A protein surface that mixes hydrophobic side chains with charged and polar groups poses a chemical problem: a binder must cover the greasy parts without burying polar atoms that have no partner. The target here, the regulatory protein RecX, offers such a surface, formed by helices and adjoining loops. The binder is a 65-residue minibinder, and each variant is compared with the best design so far, called the incumbent. All structures and outcomes are computed, and none has been checked by experiment.

Target sequence: MCEPDTPPDGDGTGAAPASGGEKALNRARGLALRMLGHKPRTAAQLEAGLLRRGHEEEVVAAVLDECTQAGLVDDAVFSRAWVSSRHHGRGLSRAALTRELRTRGVDEETVRDAVAELGDEDEAAAARALARRSLSASRGRERDTRMRRALGVLARKGYGGGVSYRIVREELESEGADIAPEPPE

Starting binder: FNDETFDFADQKAMLREFQRLLAAFEAEQRRTGGRASDDPFFMYAKQLTIKAIKAFRKALREAAQ

Folding the sequences together gives this model.
């Protein structure tokens, strides 16, 4: 997992041990562990950090394999925990979660699998909760202003415009605000 | 992971860093009255830290034999 820093000694020929290779691995292990000690990382994030510090590609690949085998890097587990945390804690839509995981370098299959744990009902419930919270915070404001603010919240969380409009309108009607009943659209 | 690739002093230093991180997770749980544990990503991060501590402790025990 971690490595010492000792200079190599004129090896690399014949039966001599490859001490230079071991020192390179130890330096990269040390950085990888310091990165993981700051926060969880995806494999792509850890790789990029190691490459940015000048570690060689073969060394980086070996350290990533070691971290993966030790369970310190696991994009599937990372992605499922991320989806659950950000959807339930921040109300992010499946579209927004997909973008966030892609930005962190998670492969498409893993992103799809993690996001698939959310269904249409989960999204609708989260969007309604966000709309309700926004409308509650804007009580006393002019109706169009309240509507515009709530739609902006849902847009920033990645919800589509048509679905957002329907949900916000329904929540305003349910709240008993001054919005007159409208015919079905 | 093996003793050949890891200096005993480096393993001790890394163990202390992860122990400090675990203490920070525990302090956050106390500060929030336990609500930090409701966040699955917080709990994932804490479990990674615990796993790292276990690995370093195992390596240190084997080096001391």
């Amino acid at each position: 997992m971690c490595e010492p820093d000792t200079p190599p000694d004129g090896d690399g020929t014949g039966a001599a041990p490859a001490s230079g290779g071991e020192k390179a691995l130890n330096r990269a292990r040390g950085l990888a562990l310091r990165m993981l000690g700051h926060k969880p990382r995806t494999a792509a994030q850890l790789e990029a950090g190691l490459l940015r510090r000048g570690h060689e590609e073969e060394v980086v690949a070996a350290v990533l394999d070691e971290c993966t085998q030790a369970g310190l890097v696991d994009d599937a587990v990372f992605s499922r925990a991320w989806v659950s945390s950000r959807h339930h804690g921040r109300g992010l839509s499946r579209a927004a979660l997909t973008r966030e995981l892609r930005t962190r370098g998670v492969d498409e299959e893993t992103v799809r699998d993690a996001v698939a744990e959310l269904g249409d009902e989960d999204e609708a419930a989260a969007a309604r909760a966000l709309a309700r919270r926004s409308l509650s915070a804007s009580r006393g404001r002019e109706r169009d202003t309240r509507m515009r603010r709530a739609l902006g919240v849902l847009a920033r969380k990645g919800y589509g415009g048509g679905v957002s409009y329907r949900i916000v309108r329904e929540e305003l009607e349910s709240e008993g605000a001054d919005i007159a009943p409208e015919p079905p659209e | 992971f093996n003793d050949e690739t890891f200096d005993f002093a480096d393993q001790k230093a890394m163990l202390r860093e992860f122990q400090r991180l675990l203490a920070a997770f525990e302090a956050e749980q106390r500060r929030t009255g336990g609500r930090a544990s409701d966040d699955p990503f917080f709990m994932y991060a804490k479990q990674l830290t615990i796993k790292a501590i276990k690995a370093f402790r195992k390596a240190l025990r084997e080096a001391a034999q």

## Trial 1: Ala55→Phe

Here's my read on Ala55→Phe: a predicted gain in affinity over the starting design. The alanine, in the binder's second helix, has no consistent contact with RecX, while phenylalanine just reaches target Leu33. A longer nonpolar side chain plausibly suits that neighbor, but the binder also shifts its position, so this light contact may not be the whole explanation. The variant becomes the incumbent.

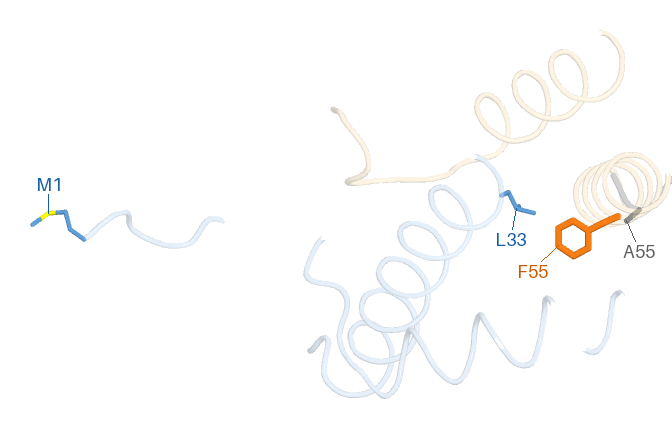
Ala55→Phe beside target Leu33, with the old side chain in gray, the new one in orange and target residues in blue. Here and below, any dashes link polar atoms that lie close in one sampled model; the text goes by what most predictions agree on, which may be fewer bonds.

## Trial 2: Met14→Ile

The interaction made by the Met14→Ile variant is predicted to keep about the strength of the incumbent's. In the first helix, methionine lies against target Leu33 and Arg34. Isoleucine keeps Leu33 and trades Arg34 for target Gly30 as the binder moves. The exchange between these hydrophobic residues seems roughly even, and the incumbent keeps Met14.

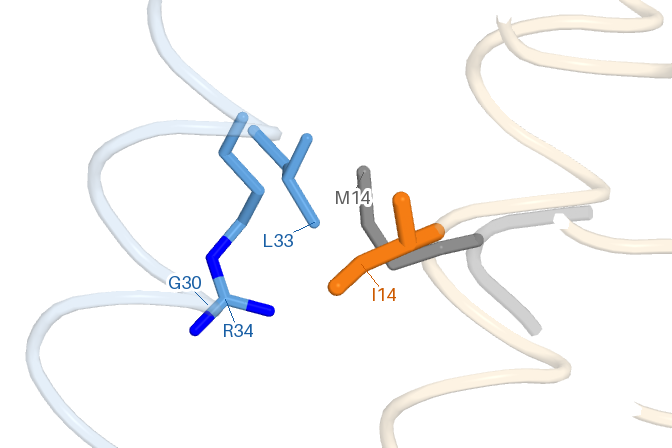
Met14→Ile with target Gly30, Leu33 and Arg34.

## Trial 3: Tyr44→Glu

So, the Tyr44→Glu variant versus the incumbent: the variant is predicted to bind far more weakly. This second-helix tyrosine rests on target Pro40, Val77, Phe78 and Ala81, a nonpolar patch. With glutamate, the binder cannot be placed reliably, so its contacts are unknown. A likely cause is that the edit removes a broad ring and brings in a charge that is costly to bury.

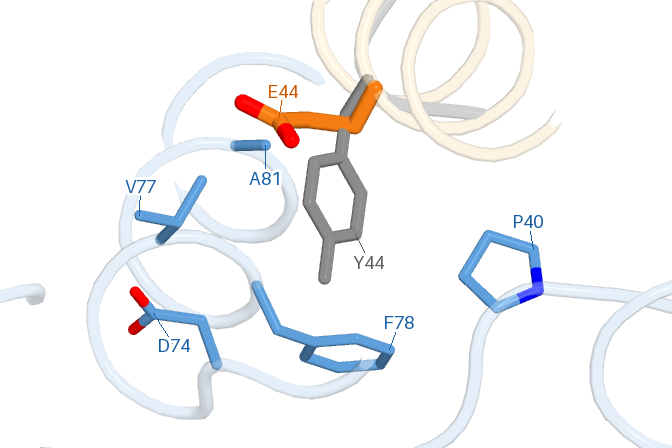
Tyr44→Glu laid onto the earlier design's pose, with target Pro40, Val77, Phe78 and Ala81.

## Trial 4: Leu48→Phe

Modeling suggests that Leu48→Phe greatly loosens binding relative to the incumbent. The leucine, a helical turn beyond binder Tyr44, fits against the target loop residues Pro40 and Leu72. The variant has no dependable bound arrangement. Both side chains are hydrophobic, so the trouble is probably shape: a rigid ring may not fit where leucine does.

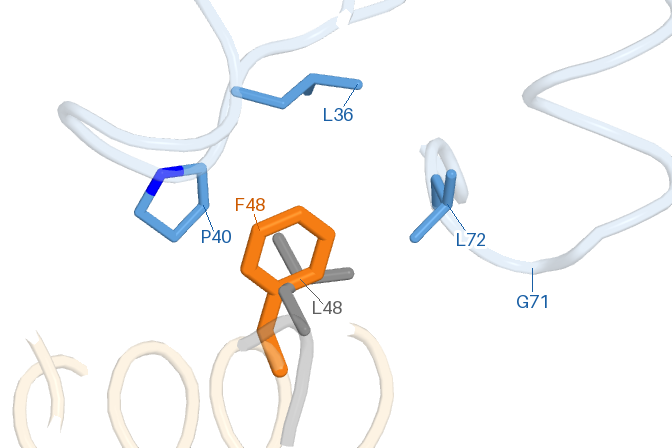
Leu48→Phe with target Leu36, Pro40, Gly71 and Leu72.

## Trial 5: Glu4→Gly/Tyr44→Trp

The thing to know about Glu4→Gly/Tyr44→Trp is that it sharply weakens the predicted interaction. In the incumbent, the loop residue Glu4 only grazes target Arg27, whereas Tyr44 covers the nonpolar patch. The variant's placement is uncertain. Tryptophan may be too bulky for the tyrosine's space, though its effect cannot be separated from the glycine's.

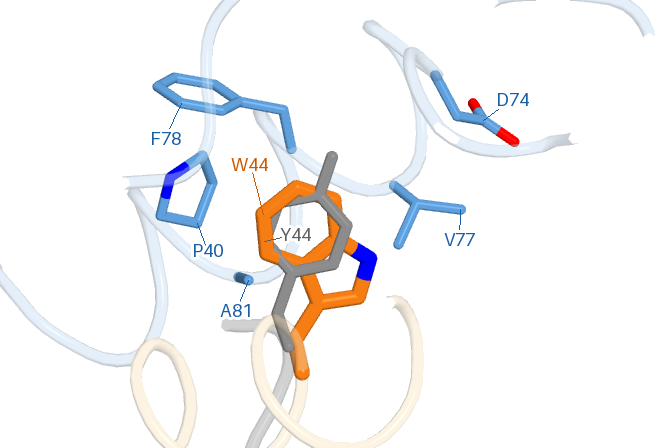
Tyr44→Trp with target Pro40, Asp74, Val77, Phe78 and Ala81.

## Trial 6: Phe6→Thr/Phe41→Ile

My read on Phe6→Thr/Phe41→Ile is an expected loss in affinity. Binder Phe6 reaches from a loop to target Asn26 and Gly30, and binder Phe41, in the second helix, nestles among target Pro40, Phe78, Ala81 and Trp82. No trustworthy complex emerges for the variant. Each edit replaces a ring with a smaller, branched side chain that probably covers less surface, and either or both could be responsible.

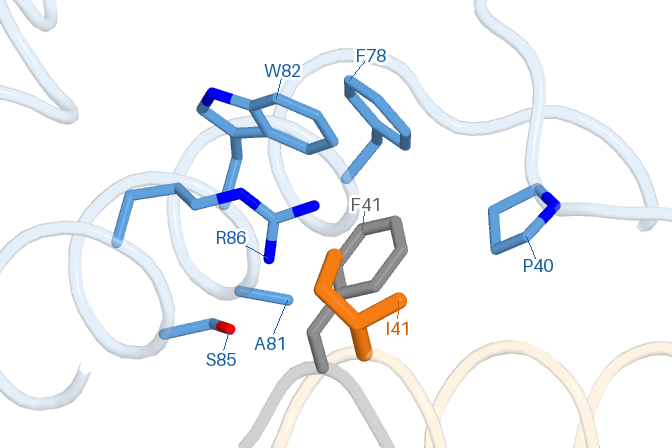
Phe41→Ile with target Pro40, Phe78, Ala81 and Trp82.

## Trial 7: Asp39→Tyr

The interaction made by the Asp39→Tyr variant loses much of its computed strength against the incumbent. The aspartate, in the loop just before the binder's second helix, forms a hydrogen bond with target Ser85. With tyrosine, the binding geometry is unresolved. A short carboxylate is a good acceptor for a serine hydroxyl, and the much longer tyrosine probably cannot reproduce that pairing.

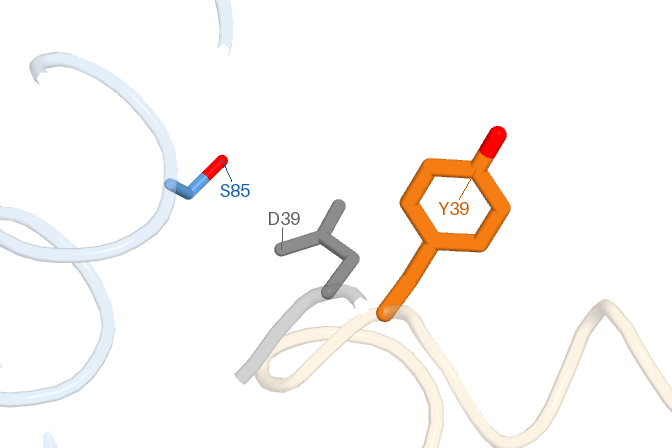
Asp39→Tyr with target Ser85.

## Trial 8: Pro40→Gly

So, the binder's Pro40→Gly variant versus the incumbent: weaker binding is expected. This proline sits at the start of the second helix and touches target Ser84 and Ser85. The glycine variant finds no convincing position on RecX. Losing the ring may both remove contact surface and make the end of the helix floppier.

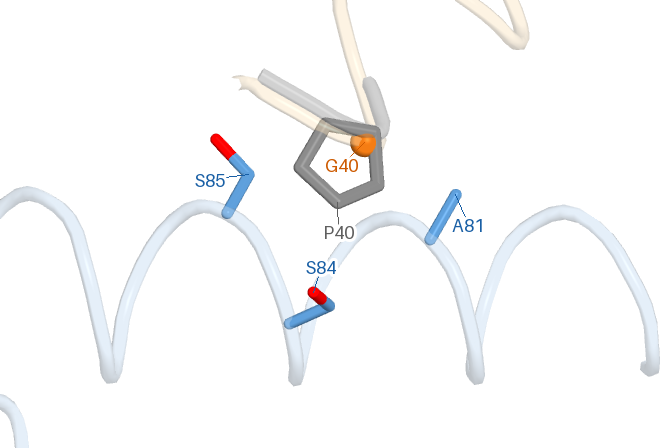
Binder Pro40→Gly with target Ala81, Ser84 and Ser85.

## Trial 9: Pro40→Ile

The model suggests that Pro40→Ile in the binder loosens binding by a wide margin. The proline's fit against the target serines again gives way to an uncertain complex. Since a larger side chain fails as well as an absent one, proline's compact shape and constrained backbone may be what counts here.

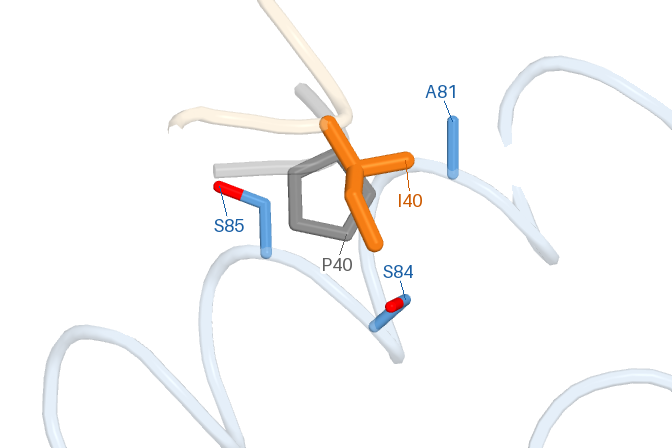
Binder Pro40→Ile with target Ala81, Ser84 and Ser85.

## Trial 10: Tyr44→Met

The thing to know about Tyr44→Met is that it is predicted to weaken the interaction severely. Tyrosine spans target Pro40, Val77, Phe78 and Ala81, but no reliable contacts can be assigned to methionine. Hydrophobicity alone appears insufficient for this patch, perhaps because a flexible chain cannot supply a ring's flat face.

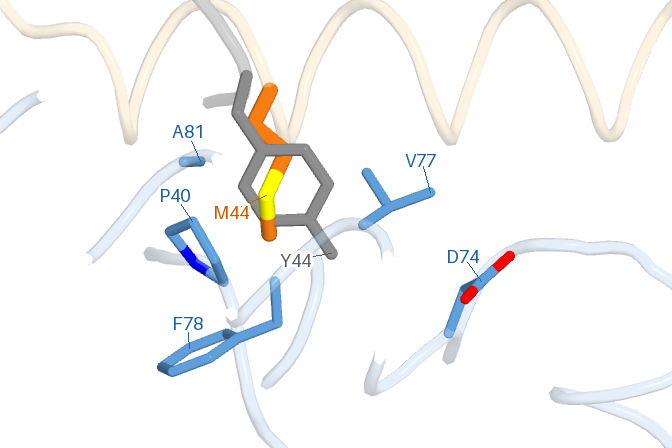
Tyr44→Met with target Pro40, Val77, Phe78 and Ala81.

## Trial 11: Tyr44→Ser

Here's my read on Tyr44→Ser: a large predicted loss in affinity. The model cannot settle how this variant sits on the target. Serine keeps a hydroxyl but holds it close to the backbone, and would probably leave bare the nonpolar patch that tyrosine covers.

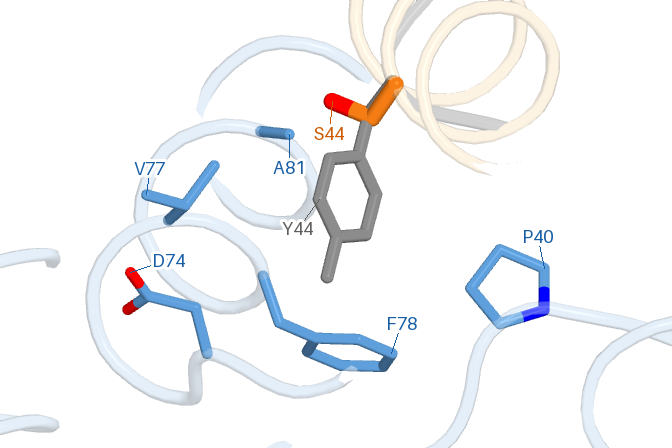
Tyr44→Ser laid onto the earlier design's pose, with target Pro40, Val77, Phe78 and Ala81.

## Trial 12: Phe18→Trp/Leu48→Phe

The interaction made by the Phe18→Trp/Leu48→Phe variant is computed to be far weaker than the incumbent's. Before the edits, Phe18 in the binder's first helix lies over target Gly37, and binder Leu48 meets target Pro40 and Leu72. Afterward, the docking is unreliable. Leu48→Phe does badly alone and could account for the loss. The tryptophan brings no rescue, but its own effect remains unknown.

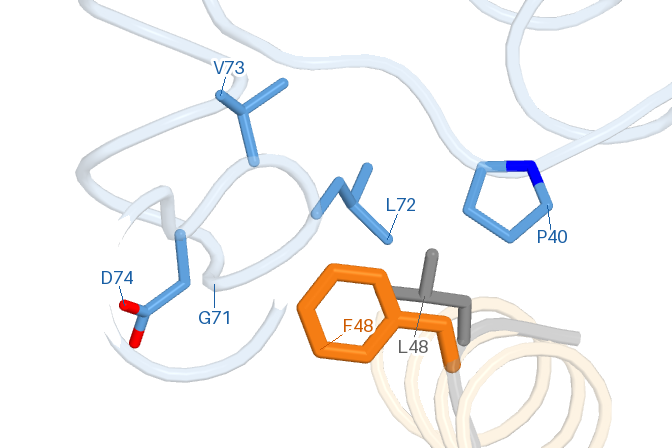
Leu48→Phe with target Pro40, Gly71, Leu72, Val73 and Asp74.

## Trial 13: Tyr44→Lys

So, Tyr44→Lys versus the incumbent: the variant is expected to bind much more weakly. It yields no credible arrangement to compare with the tyrosine's fit around target Val77 and Phe78. Burying a positive charge may be costly, but negative and neutral replacements also fare poorly, which points to the loss of tyrosine itself as the shared cause.

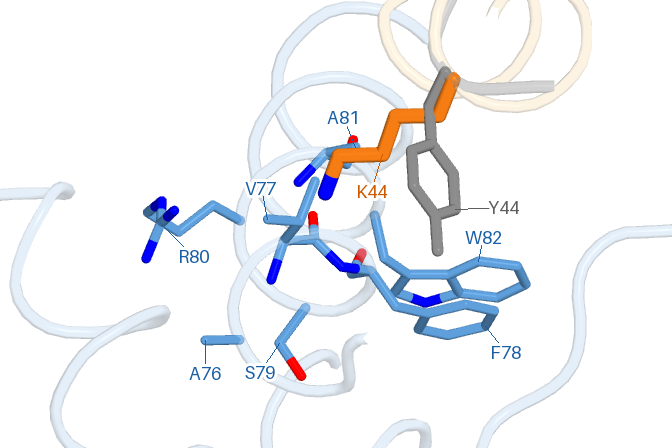
Tyr44→Lys laid onto the earlier design's pose, with target Val77, Phe78, Ala81 and Trp82.

## Trial 14: Phe56→Leu

The modeled complex suggests that Phe56→Leu greatly tightens binding relative to the incumbent. Old and new side chains both reach from the second helix to target Leu33, so the local contact does not explain the gain. The differences lie nearby: binder Leu48 now meets target Leu36, and binder Phe55 settles against target Leu33 and Ala70. The smaller leucine may let the helix seat more closely, improving its neighbors' fit. Leu56 joins Phe55 in the new incumbent.

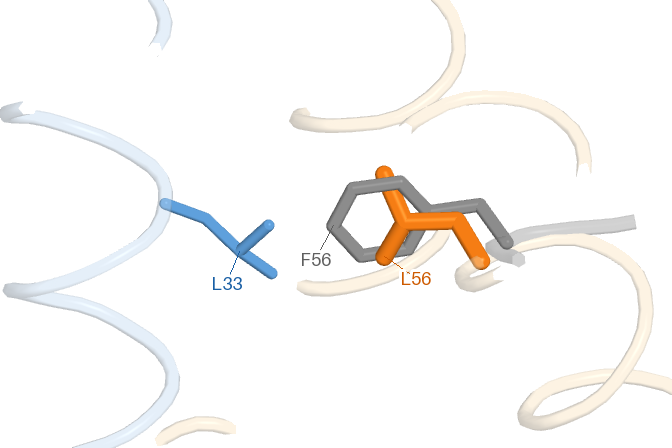
Phe56→Leu with target Leu33.

## Trial 15: Lys51→Asn/Ala59→Leu

The thing to know about Lys51→Asn/Ala59→Leu is that it strengthens the predicted interaction. Both positions are in the second helix. Lysine leans on target Gly71, and asparagine keeps that contact while adding a hydrogen bond to the glycine's backbone, a natural role for a short amide. Alanine has no lasting contact, whereas leucine reaches target Arg29, perhaps along its hydrocarbon stem. Binder Tyr44 also gains a hydrogen bond to the backbone of target Asp74. Neither edit can be credited separately, and both are carried forward.

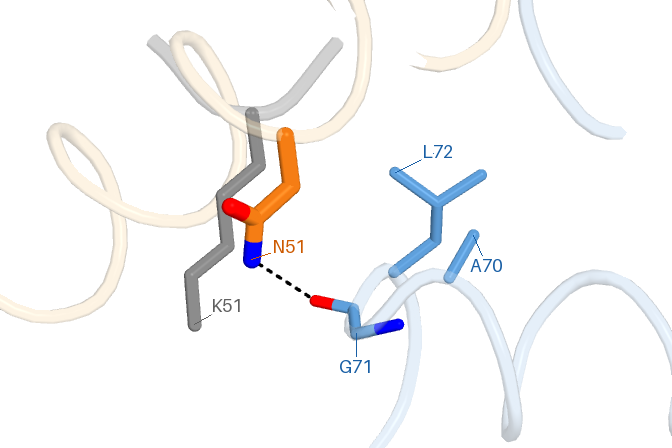
Lys51→Asn with target Ala70, Gly71 and Leu72.

## Trial 16: Tyr44→Thr

My read on Tyr44→Thr is a predicted loss in affinity. The incumbent's tyrosine presses against target Pro40, Val77 and Phe78 and hydrogen-bonds to the Asp74 backbone. Threonine only brushes target Pro40, Val77 and Ala81 and lacks that bond, while binder Pro40 loses contact with target Ser85. The side chain seems too short to fill the space, and the binder keeps Tyr44.

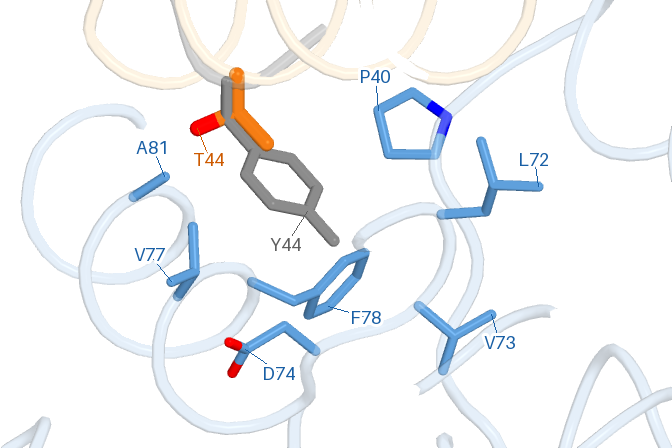
Tyr44→Thr with target Pro40, Asp74, Val77, Phe78 and Ala81.

## The resulting design

The best design of the series carries Lys51→Asn/Ala55→Phe/Phe56→Leu/Ala59→Leu. It is predicted to bind far better than the starting design, and its interface is modeled with confidence.

Final binder: FNDETFDFADQKAMLREFQRLLAAFEAEQRRTGGRASDDPFFMYAKQLTINAIKFLRKLLREAAQ

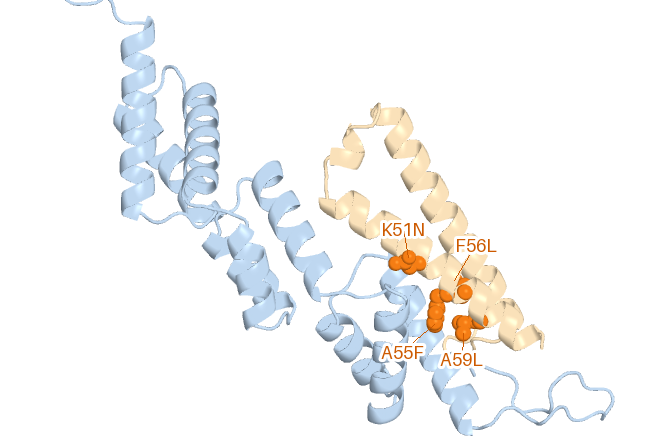
The whole final complex, with the target in pale blue, the binder in pale orange and the side chains that differ from the start as orange spheres.

## What RecX wants from a binder

The predictions favor an interface carried mainly by the binder's second helix. Near its start, they favor Phe41 and Tyr44 over the nonpolar surface around target Pro40 and Phe78, with Leu48 against target Leu36, Pro40 and Leu72. The case for Phe41 is less direct, since it is changed only in a paired edit. Beside these, binder Asp39 offers a short hydrogen-bond partner to target Ser85, and binder Pro40 supplies a compact, rigid contact.

Farther along, the preferred binder has an aromatic Phe55 and a smaller aliphatic Leu56 at target Leu33, a residue also covered by binder Phe6, Met14 and Phe18. Isoleucine serves about as well as methionine at binder position 14. Binder Asn51 and Leu59 are favored as a pair, giving an amide to the backbone of target Gly71 and a nonpolar contact to target Arg29.

The predictions argue against replacing binder Tyr44 with charged, small polar or flexible side chains, and possibly with tryptophan. They also disfavor glycine or isoleucine at binder position 40, tyrosine at 39 and phenylalanine at 48. Extra bulk appears useful where a small side chain falls short of RecX, and is best avoided where the existing one already fits.